User: What is the target?

Advisor: It is a bacterial PhnB-like domain-containing protein, possibly just one domain of it. Every structure and binding effect discussed here is a computer prediction, not a measurement.

User: Here is the target sequence: MSLSTTTHLNFPGTAREALTYYQSVFGGDVQITTYGELGMPPEAPDAGKVVFARLESDNGFRVMAYDIPGRDEPFTGTAGRQNGMTTTDQPFFLSVRAESLDEATEYWDRLSDGATIVEPLAASAWSAGFGMLTDRFGVTWSIDVATS

And the starting design, a 77-residue minibinder: GNLFAEFVKGLSRDEFYEWAREEAQDFMRRLRERQKEASPEGAESGSGRFYSDEELEEIYDLLKSRLMDAYEYYKRQ

Structure prediction before any mutation:
Amino acid sequence: MSLSTTTHLNFPGTAREALTYYQSVFGGDVQITTYGELGMPPEAPDAGKVVFARLESDNGFRVMAYDIPGRDEPFTGTAGRQNGMTTTDQPFFLSVRAESLDEATEYWDRLSDGATIVEPLAASAWSAGFGMLTDRFGVTWSIDVATS
Amino acid sequence: GNLFAEFVKGLSRDEFYEWAREEAQDFMRRLRERQKEASPEGAESGSGRFYSDEELEEIYDLLKSRLMDAYEYYKRQ
């Protein structure tokens, strides 16, 4: 039982939709708790929003999230690529490694619905597969293929 | 203007924290009960998806923290 880490994502009222979507892409069990379930009155603007959500699968995929009270402005993401280098003012993105290009393509196709493509998923001389996108919730992902 | 914002503005930070603690405790009671009722035989093979005591404590602390974030927001409205 050593140190572990888990990514916490922030959303503007879309955490339920986002984690349900990630569940459809990566699998796992999702738990969602709303502000209303913790006593916020149902007429309050944030009562239906997510105070805590967790998605976790047996394969090690794990994220947590919540909705920022009062925020309605979408996150758009700011990642790009130039000359093979990632350009961004955000100090993180999420990375997923697949065992094959076929598997990576399956995740990619499902994750790219409504996304901005930062680098199209493709094999190269130095990689069995790499792609980068910002999804419709403003979260930036890379998907790569493990090399043997 | 909403009634929850007025509720929050009528409380000190410590008073709201006590409310938040009580609500989170009640939720944790319900979560533990749901976990006991949702214990299917196939999911109990030692690596099931129920929360350990350590995970339940983490969830409890996070719920309190997230309610205090809401307090800070509504206090300023």

What is the site like?

Advisor: The target presents strands running through His8, Asp29 to Thr33, Val51 to Glu56 and Arg62 to Tyr66. A helix carries Tyr35, Glu37 and Leu38, and loops contribute Gly39 to Asp46, Pro69 and Gly70. The starting design has no reliable placement on the target. It is the first parent, meaning the best design so far, from which each variant is made and against which it is judged.

User: Is Y51L/L63R expected to increase the binder's affinity for the target?

Advisor: No; a decrease is expected. The binder loses a hydroxyl at loop position 51 and gains a charge at position 63 in helix 3. Neither design docks convincingly, so contacts cannot explain the result.

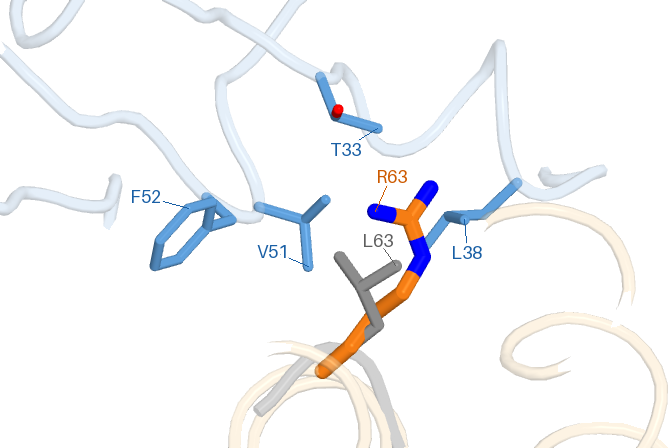
L63R near target Thr33, Leu38, Val51 and Phe52, with the old side chain gray, the new one orange and target residues blue. The close-ups each come from a single predicted structure, whose polar contacts are dashed; some don't hold up in repeat predictions, and the text doesn't count them.

User: Does E23Q/E55D weaken or strengthen the association?

Advisor: It strengthens it in the model, and a credible pose emerges. Binder Gln23, in helix 2, rests against target Leu38. Binder Asp55, in helix 3, forms salt bridges with target Arg54 and Arg62, despite the like charge of target Glu56 nearby. A neutral side chain may suit the leucine, and a short acid the arginines, but their shares cannot be separated. This becomes the parent.

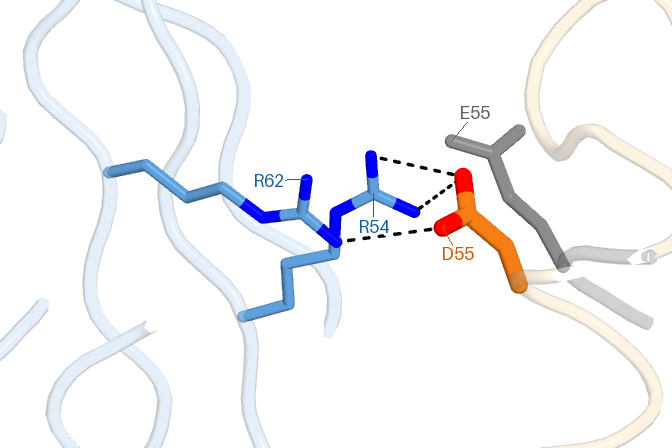
E55D with target Arg54 and Arg62.

User: What's the effect of F4I/D55E on binding?

Advisor: Negative, by prediction, and the pose becomes uncertain. In the parent, Phe4 of helix 1 lies against target Met40 and Pro41, while Asp55 pairs with the target's arginines. Isoleucine lacks the flat ring and glutamate reaches farther; either could be responsible.

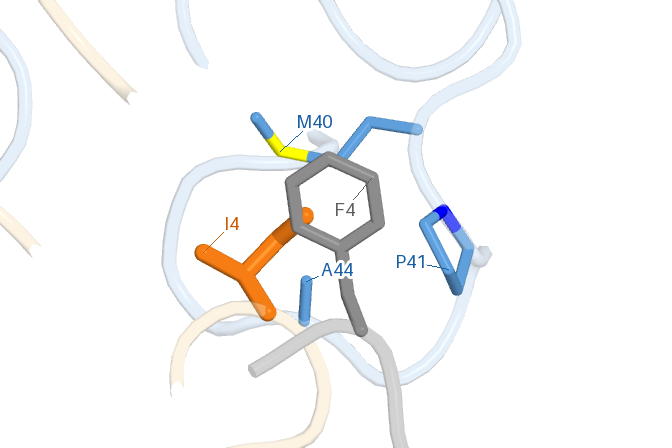
F4I with target Met40, Pro41 and Ala44.

User: Up, down, or flat: binding after W19I?

Advisor: Down, as computed, with no dependable pose. Binder Trp19, in helix 2, covers target Gly39. Glycine leaves backbone exposed, which a broad ring probably covers better than isoleucine can.

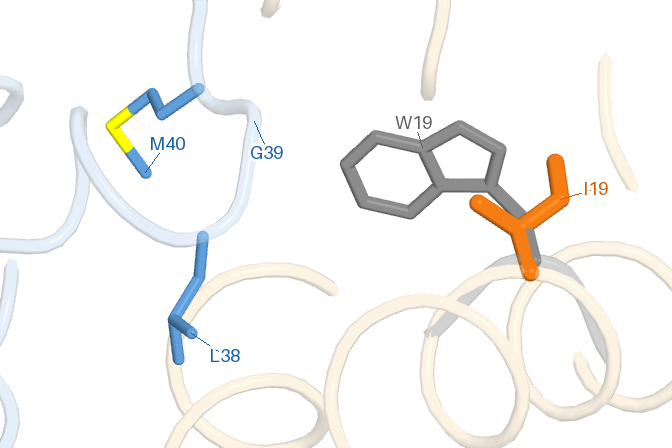
W19I with target Leu38, Gly39 and Met40.

User: I'm tempted to drop Y74H from the panel. Would that mean missing a better binder?

Advisor: No, drop it; predicted binding declines and the docking turns unreliable. Binder Tyr74, late in helix 3, touches target Met40 and Pro45 and hydrogen-bonds to Asp46, including its backbone. Histidine may be too short to do both jobs.

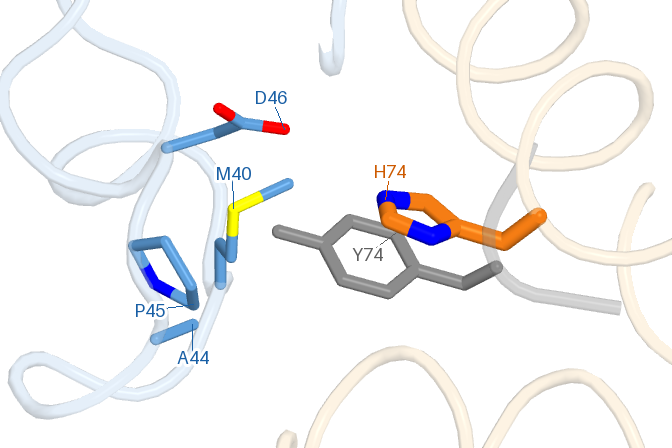
Y74H with target Met40, Ala44, Pro45 and Asp46.

User: Would E54D be a stronger or a weaker candidate?

Advisor: Neither; it seems equivalent in the model. At binder position 54, in helix 3, neither acid keeps a consistent contact with the target, which may be why length matters little. The parent stays.

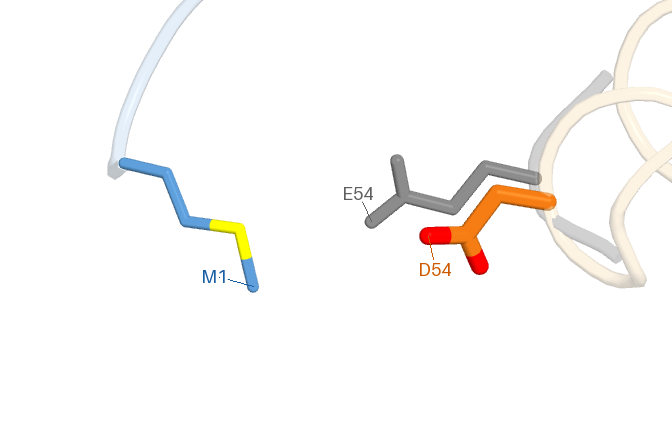
E54D with target Met1.

User: Is Y74R expected to increase affinity?

Advisor: No; a decrease is expected, and no trustworthy pose remains. Arginine could in principle pair with target Asp46, but it gives up the tyrosine ring that lies on target Met40 and Pro45. Hydrogen-bonding ability alone appears insufficient here.

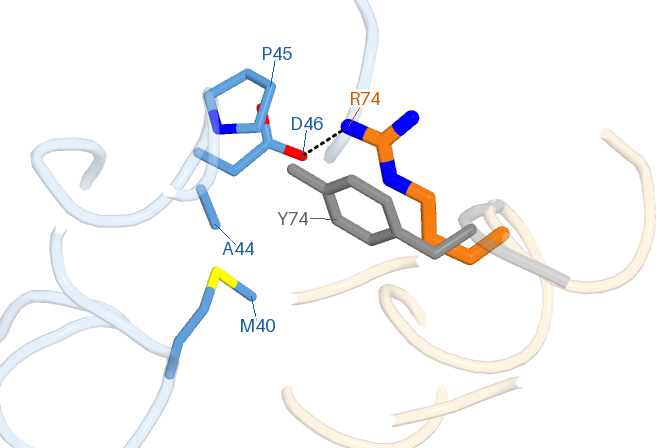
Y74R with target Met40, Ala44, Pro45 and Asp46.

User: Does F4M/Y51E weaken or strengthen the association?

Advisor: It weakens it, by prediction, leaving the placement in doubt. The parent's Phe4 contacts target Met40 and Pro41, while its loop residue Tyr51 hydrogen-bonds to target Gln31 and leans on Gln31 and Arg54. Two aromatic rings go at once, so neither loss can be singled out.

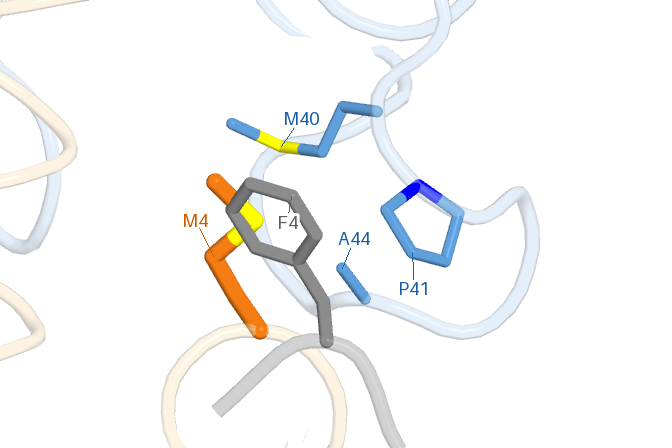
F4M with target Met40, Pro41 and Ala44.

User: What does L3K/L62M do to binding?

Advisor: Positive, as modelled. Binder position 3, in helix 1, only grazes target Glu43 before and after. In helix 3, Leu62 touched target His8 and Phe52, whereas Met62 keeps just Phe52.

Elsewhere, binder Phe27 meets target Glu37, binder Glu58 forms a salt bridge with target Arg54, and binder Ile59 moves from target Phe52 to Gln31. Binder Asp69 and Ala70 leave target Pro69. The gain may come from this resettling, though neither substitution is isolated. Both pass into the new parent.

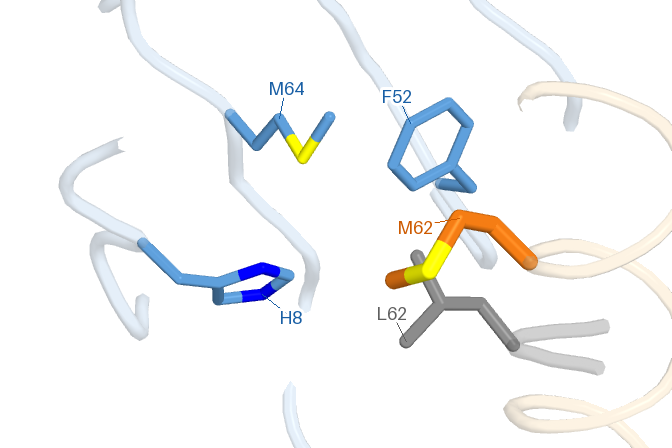
L62M with target His8, Phe52 and Met64.

User: Binding after A70F/Y73W: up, down, or flat?

Advisor: Down, in the prediction. Both sit in helix 3. Binder Ala70 touched only target Tyr35, and Phe70 adds Met40 and Pro69. Binder Trp73 keeps the tyrosine's contacts with target Pro69 and Gly70 and adds a hydrogen bond to the Pro69 backbone. However, binder Tyr74 loses its hydrogen bond to target Asp46, so the extra bulk may disturb a more valuable neighbor.

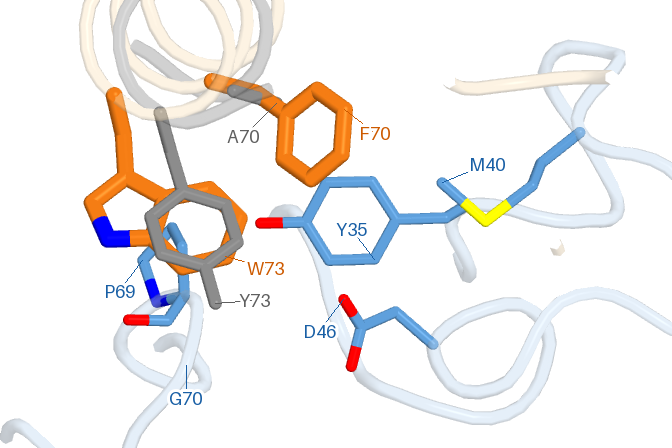
A70F/Y73W with target Tyr35, Met40, Asp46, Pro69 and Gly70.

User: Would skipping R49N mean missing a better binder?

Advisor: No, it is predicted to bind about the same. Arginine and asparagine at this binder loop position both merely brush target Asp29, so the charge seems to add little in this parent. Arg49 stays.

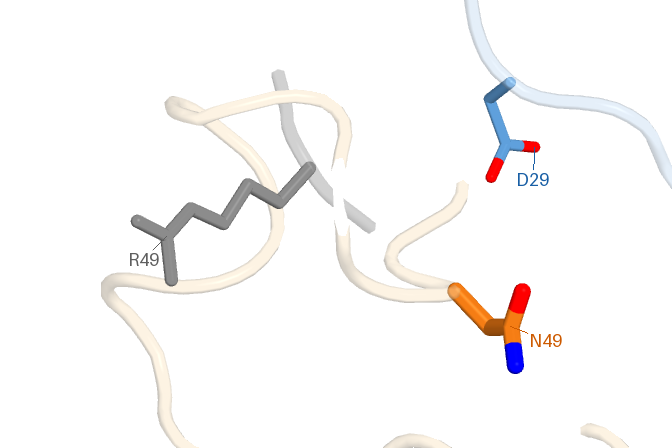
R49N with target Asp29, the old binder overlaid on the new pose.

User: Would L63V/R66M be a stronger or a weaker candidate?

Advisor: Much weaker, the model suggests. In helix 3, Val63 still touches target Thr33, Leu38 and Phe52, as leucine did. Met66 keeps arginine's contacts with target Val51 and Tyr66 and adds His8. Binder Asn2 gains target Pro45, while binder Phe27 loses target Glu37. These shifts hardly explain so large a drop. Valine may fill the space poorly, or position 66 may prefer a polar group.

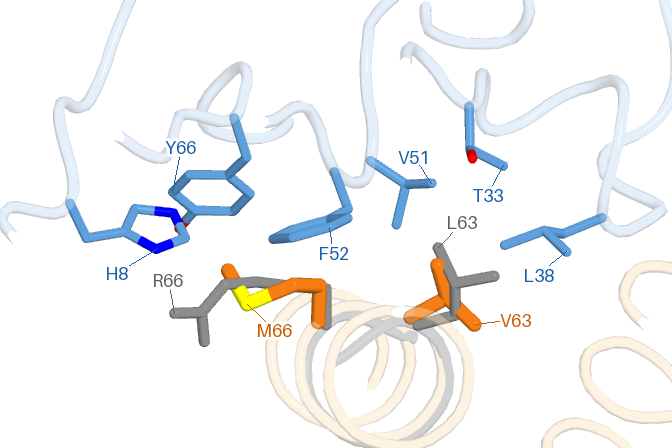
L63V/R66M with target His8, Thr33, Leu38, Val51, Phe52 and Tyr66.

User: Is S47N/Y74H expected to increase affinity?

Advisor: No; a large decrease is expected. Binder loop position 47 has no lasting target contact with either residue. Tyr74 lay on target Met40 and hydrogen-bonded to Asp46, whereas His74 scarcely reaches Asp46. Binder Asn2 and Lys3 pick up target Pro45 and Glu43, respectively, without compensating. Since Y74H alone also fared worse in an earlier parent, it is the likelier cause.

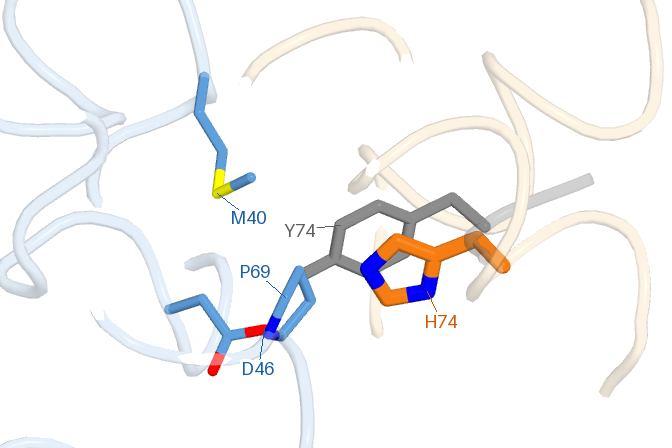
Y74H with target Met40, Asp46 and Pro69.

User: Does L63F/Y73I weaken or strengthen the association?

Advisor: It weakens it, as computed. Binder Phe63 adds target Val51 to leucine's contacts, while binder Ile73 keeps target Pro69 but loses Gly70. The interface also shifts: binder Gln23 leaves target Leu38, and binder Glu58 loses its salt bridge to target Arg54. Binder Ile59 trades target Gln31 for Phe52, and binder Phe4 and Glu54 reach target Ala44 and Met1, respectively. Crowding at 63 or the missing ring at 73 could be responsible.

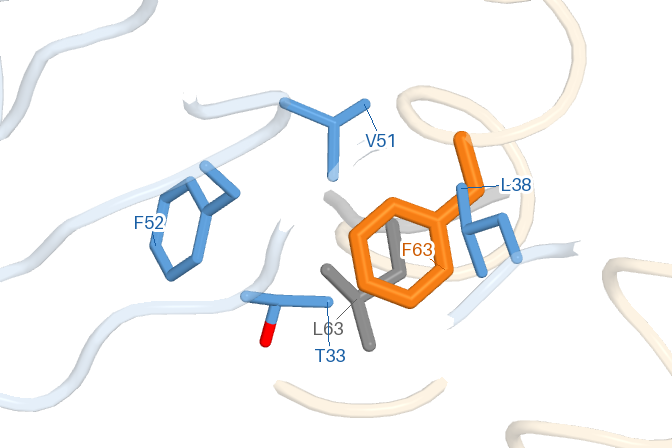
L63F with target Thr33, Leu38, Val51 and Phe52.

User: What's the effect of K3D/D55H?

Advisor: Negative, by prediction. Binder Lys3 only skimmed target Glu43, and Asp3 puts a like charge beside it. Binder His55 still touches target Arg54 but lacks aspartate's salt bridge. Both changes plausibly worsen the charge match, even though the clash of charges with target Glu56 disappears.

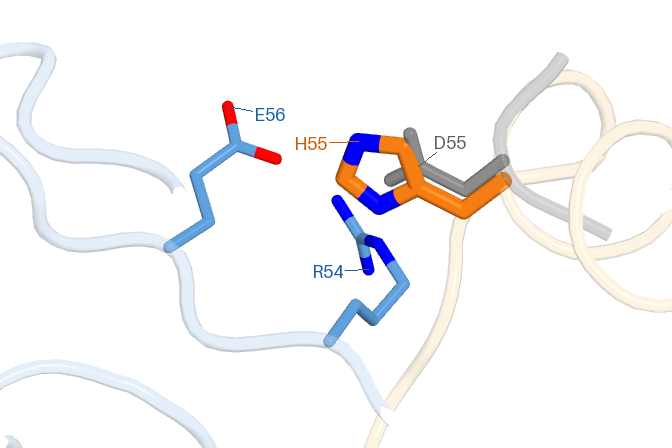
D55H with target Arg54 and Glu56.

User: Up, down, or flat after I59V?

Advisor: Modelled binding goes down. Binder Ile59, in helix 3, rested on target Gln31; the smaller valine touches Phe52 instead. Binder Glu58 loses its salt bridge to target Arg54, and binder Leu63 leaves target Thr33. Binder Phe4, Ala70 and Tyr74 gain target Ala44, Pro69 and Pro45, respectively, but that is not enough. Isoleucine's extra carbon may help seat the helix on the strands.

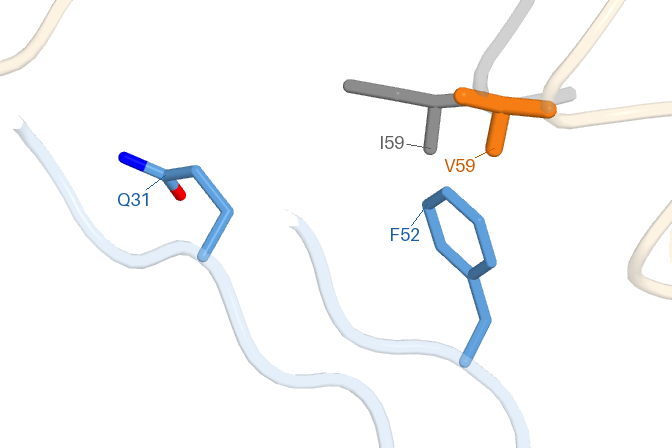
I59V with target Gln31 and Phe52.

User: I'm tempted to drop W19N/Q23Y. Would I miss a better binder?

Advisor: No, drop it; predicted binding falls sharply, and the binder has no clear placement. The parent's Trp19 and Gln23 sit on target Gly39 and Leu38, respectively. Losing tryptophan probably contributes, as it did with W19I, but the role of the bulkier Tyr23 is unresolved.

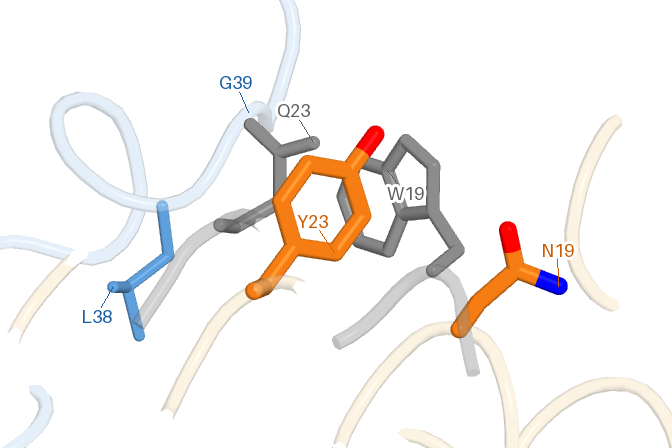
W19N/Q23Y with target Leu38 and Gly39.

User: Would L67M be a stronger or a weaker candidate?

Advisor: Much stronger, according to the model. Binder Leu67, in helix 3, touched only target Leu38. Met67 reaches Tyr35, Leu38 and Val51, and binder Asp69 now meets target Tyr66. The longer, unbranched side chain probably fits farther into this hydrophobic patch. This variant becomes the parent.

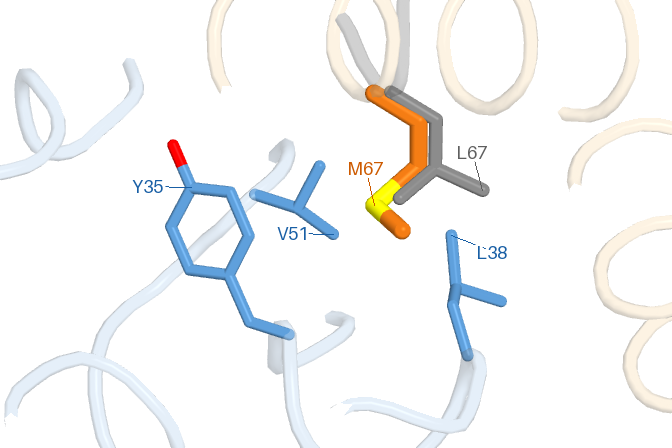
L67M with target Tyr35, Leu38 and Val51.

User: Is R66N expected to increase affinity?

Advisor: Yes, an increase is expected. Binder Asn66, in helix 3, keeps arginine's contacts with target Val51 and Tyr66 and adds a hydrogen bond to the Val51 backbone. A short amide seems well placed to satisfy that backbone group, which methionine's side chain could not readily do. Binder Ile59 gains target Arg54, while binder Met67 gives up target Val51. The substitution is kept.

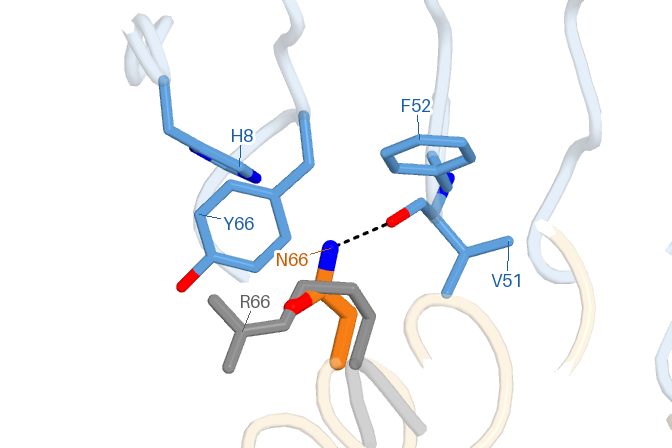
R66N with target His8, Val51, Phe52 and Tyr66.

User: Which design is best overall?

Advisor: The one carrying L3K/E23Q/E55D/L62M/R66N/L67M. It is predicted to bind far better than the start, with a confidently modelled interface.

Its sequence is: GNKFAEFVKGLSRDEFYEWAREQAQDFMRRLRERQKEASPEGAESGSGRFYSDEDLEEIYDMLKSNMMDAYEYYKRQ

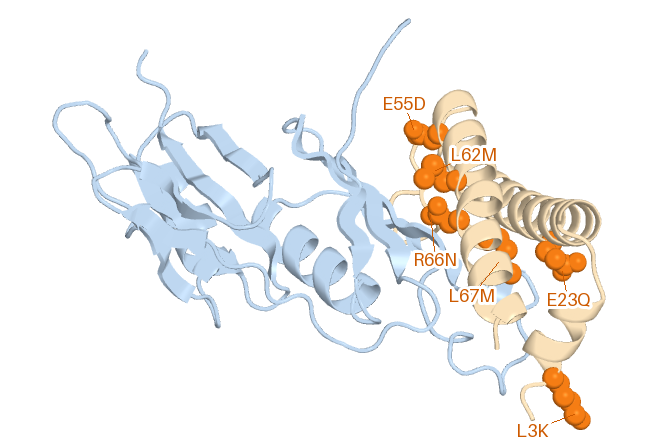
The final complex, with the target pale blue, the binder pale orange and side chains that differ from the start as orange spheres.

User: So what does this target want from a binder?

Advisor: The predictions favor an interface carried mainly by helix 3. They favor methionine at binder position 67, against target Tyr35 and Leu38, and asparagine at 66, bonding to the target Val51 backbone. Isoleucine suits 59, and tyrosine at 74 combines contact with target Met40 and a hydrogen bond to Asp46. From helix 2, Trp19 covers target Gly39. Each of these is supported by a single substitution.

Paired substitutions give less certain support to binder Phe4, Gln23, Tyr51, Met62, Leu63, Ala70 and Tyr73, and to a short acid at 55. Binder Asp55 and Glu58 form salt bridges to target Arg54, with Glu58 also reaching Arg62. Binder positions 49 and 54 tolerate the substitutions tried, although Arg49 pairs with target Asp29 in the final model.

The predictions argue against replacing the binder's rings at 19 and 74 or shrinking 59. More tentatively, they disfavor resizing 63, adding bulk at 70 and 73 together, or placing an acid beside target Glu43. Added contacts tend not to pay when they cost an existing hydrogen bond or salt bridge.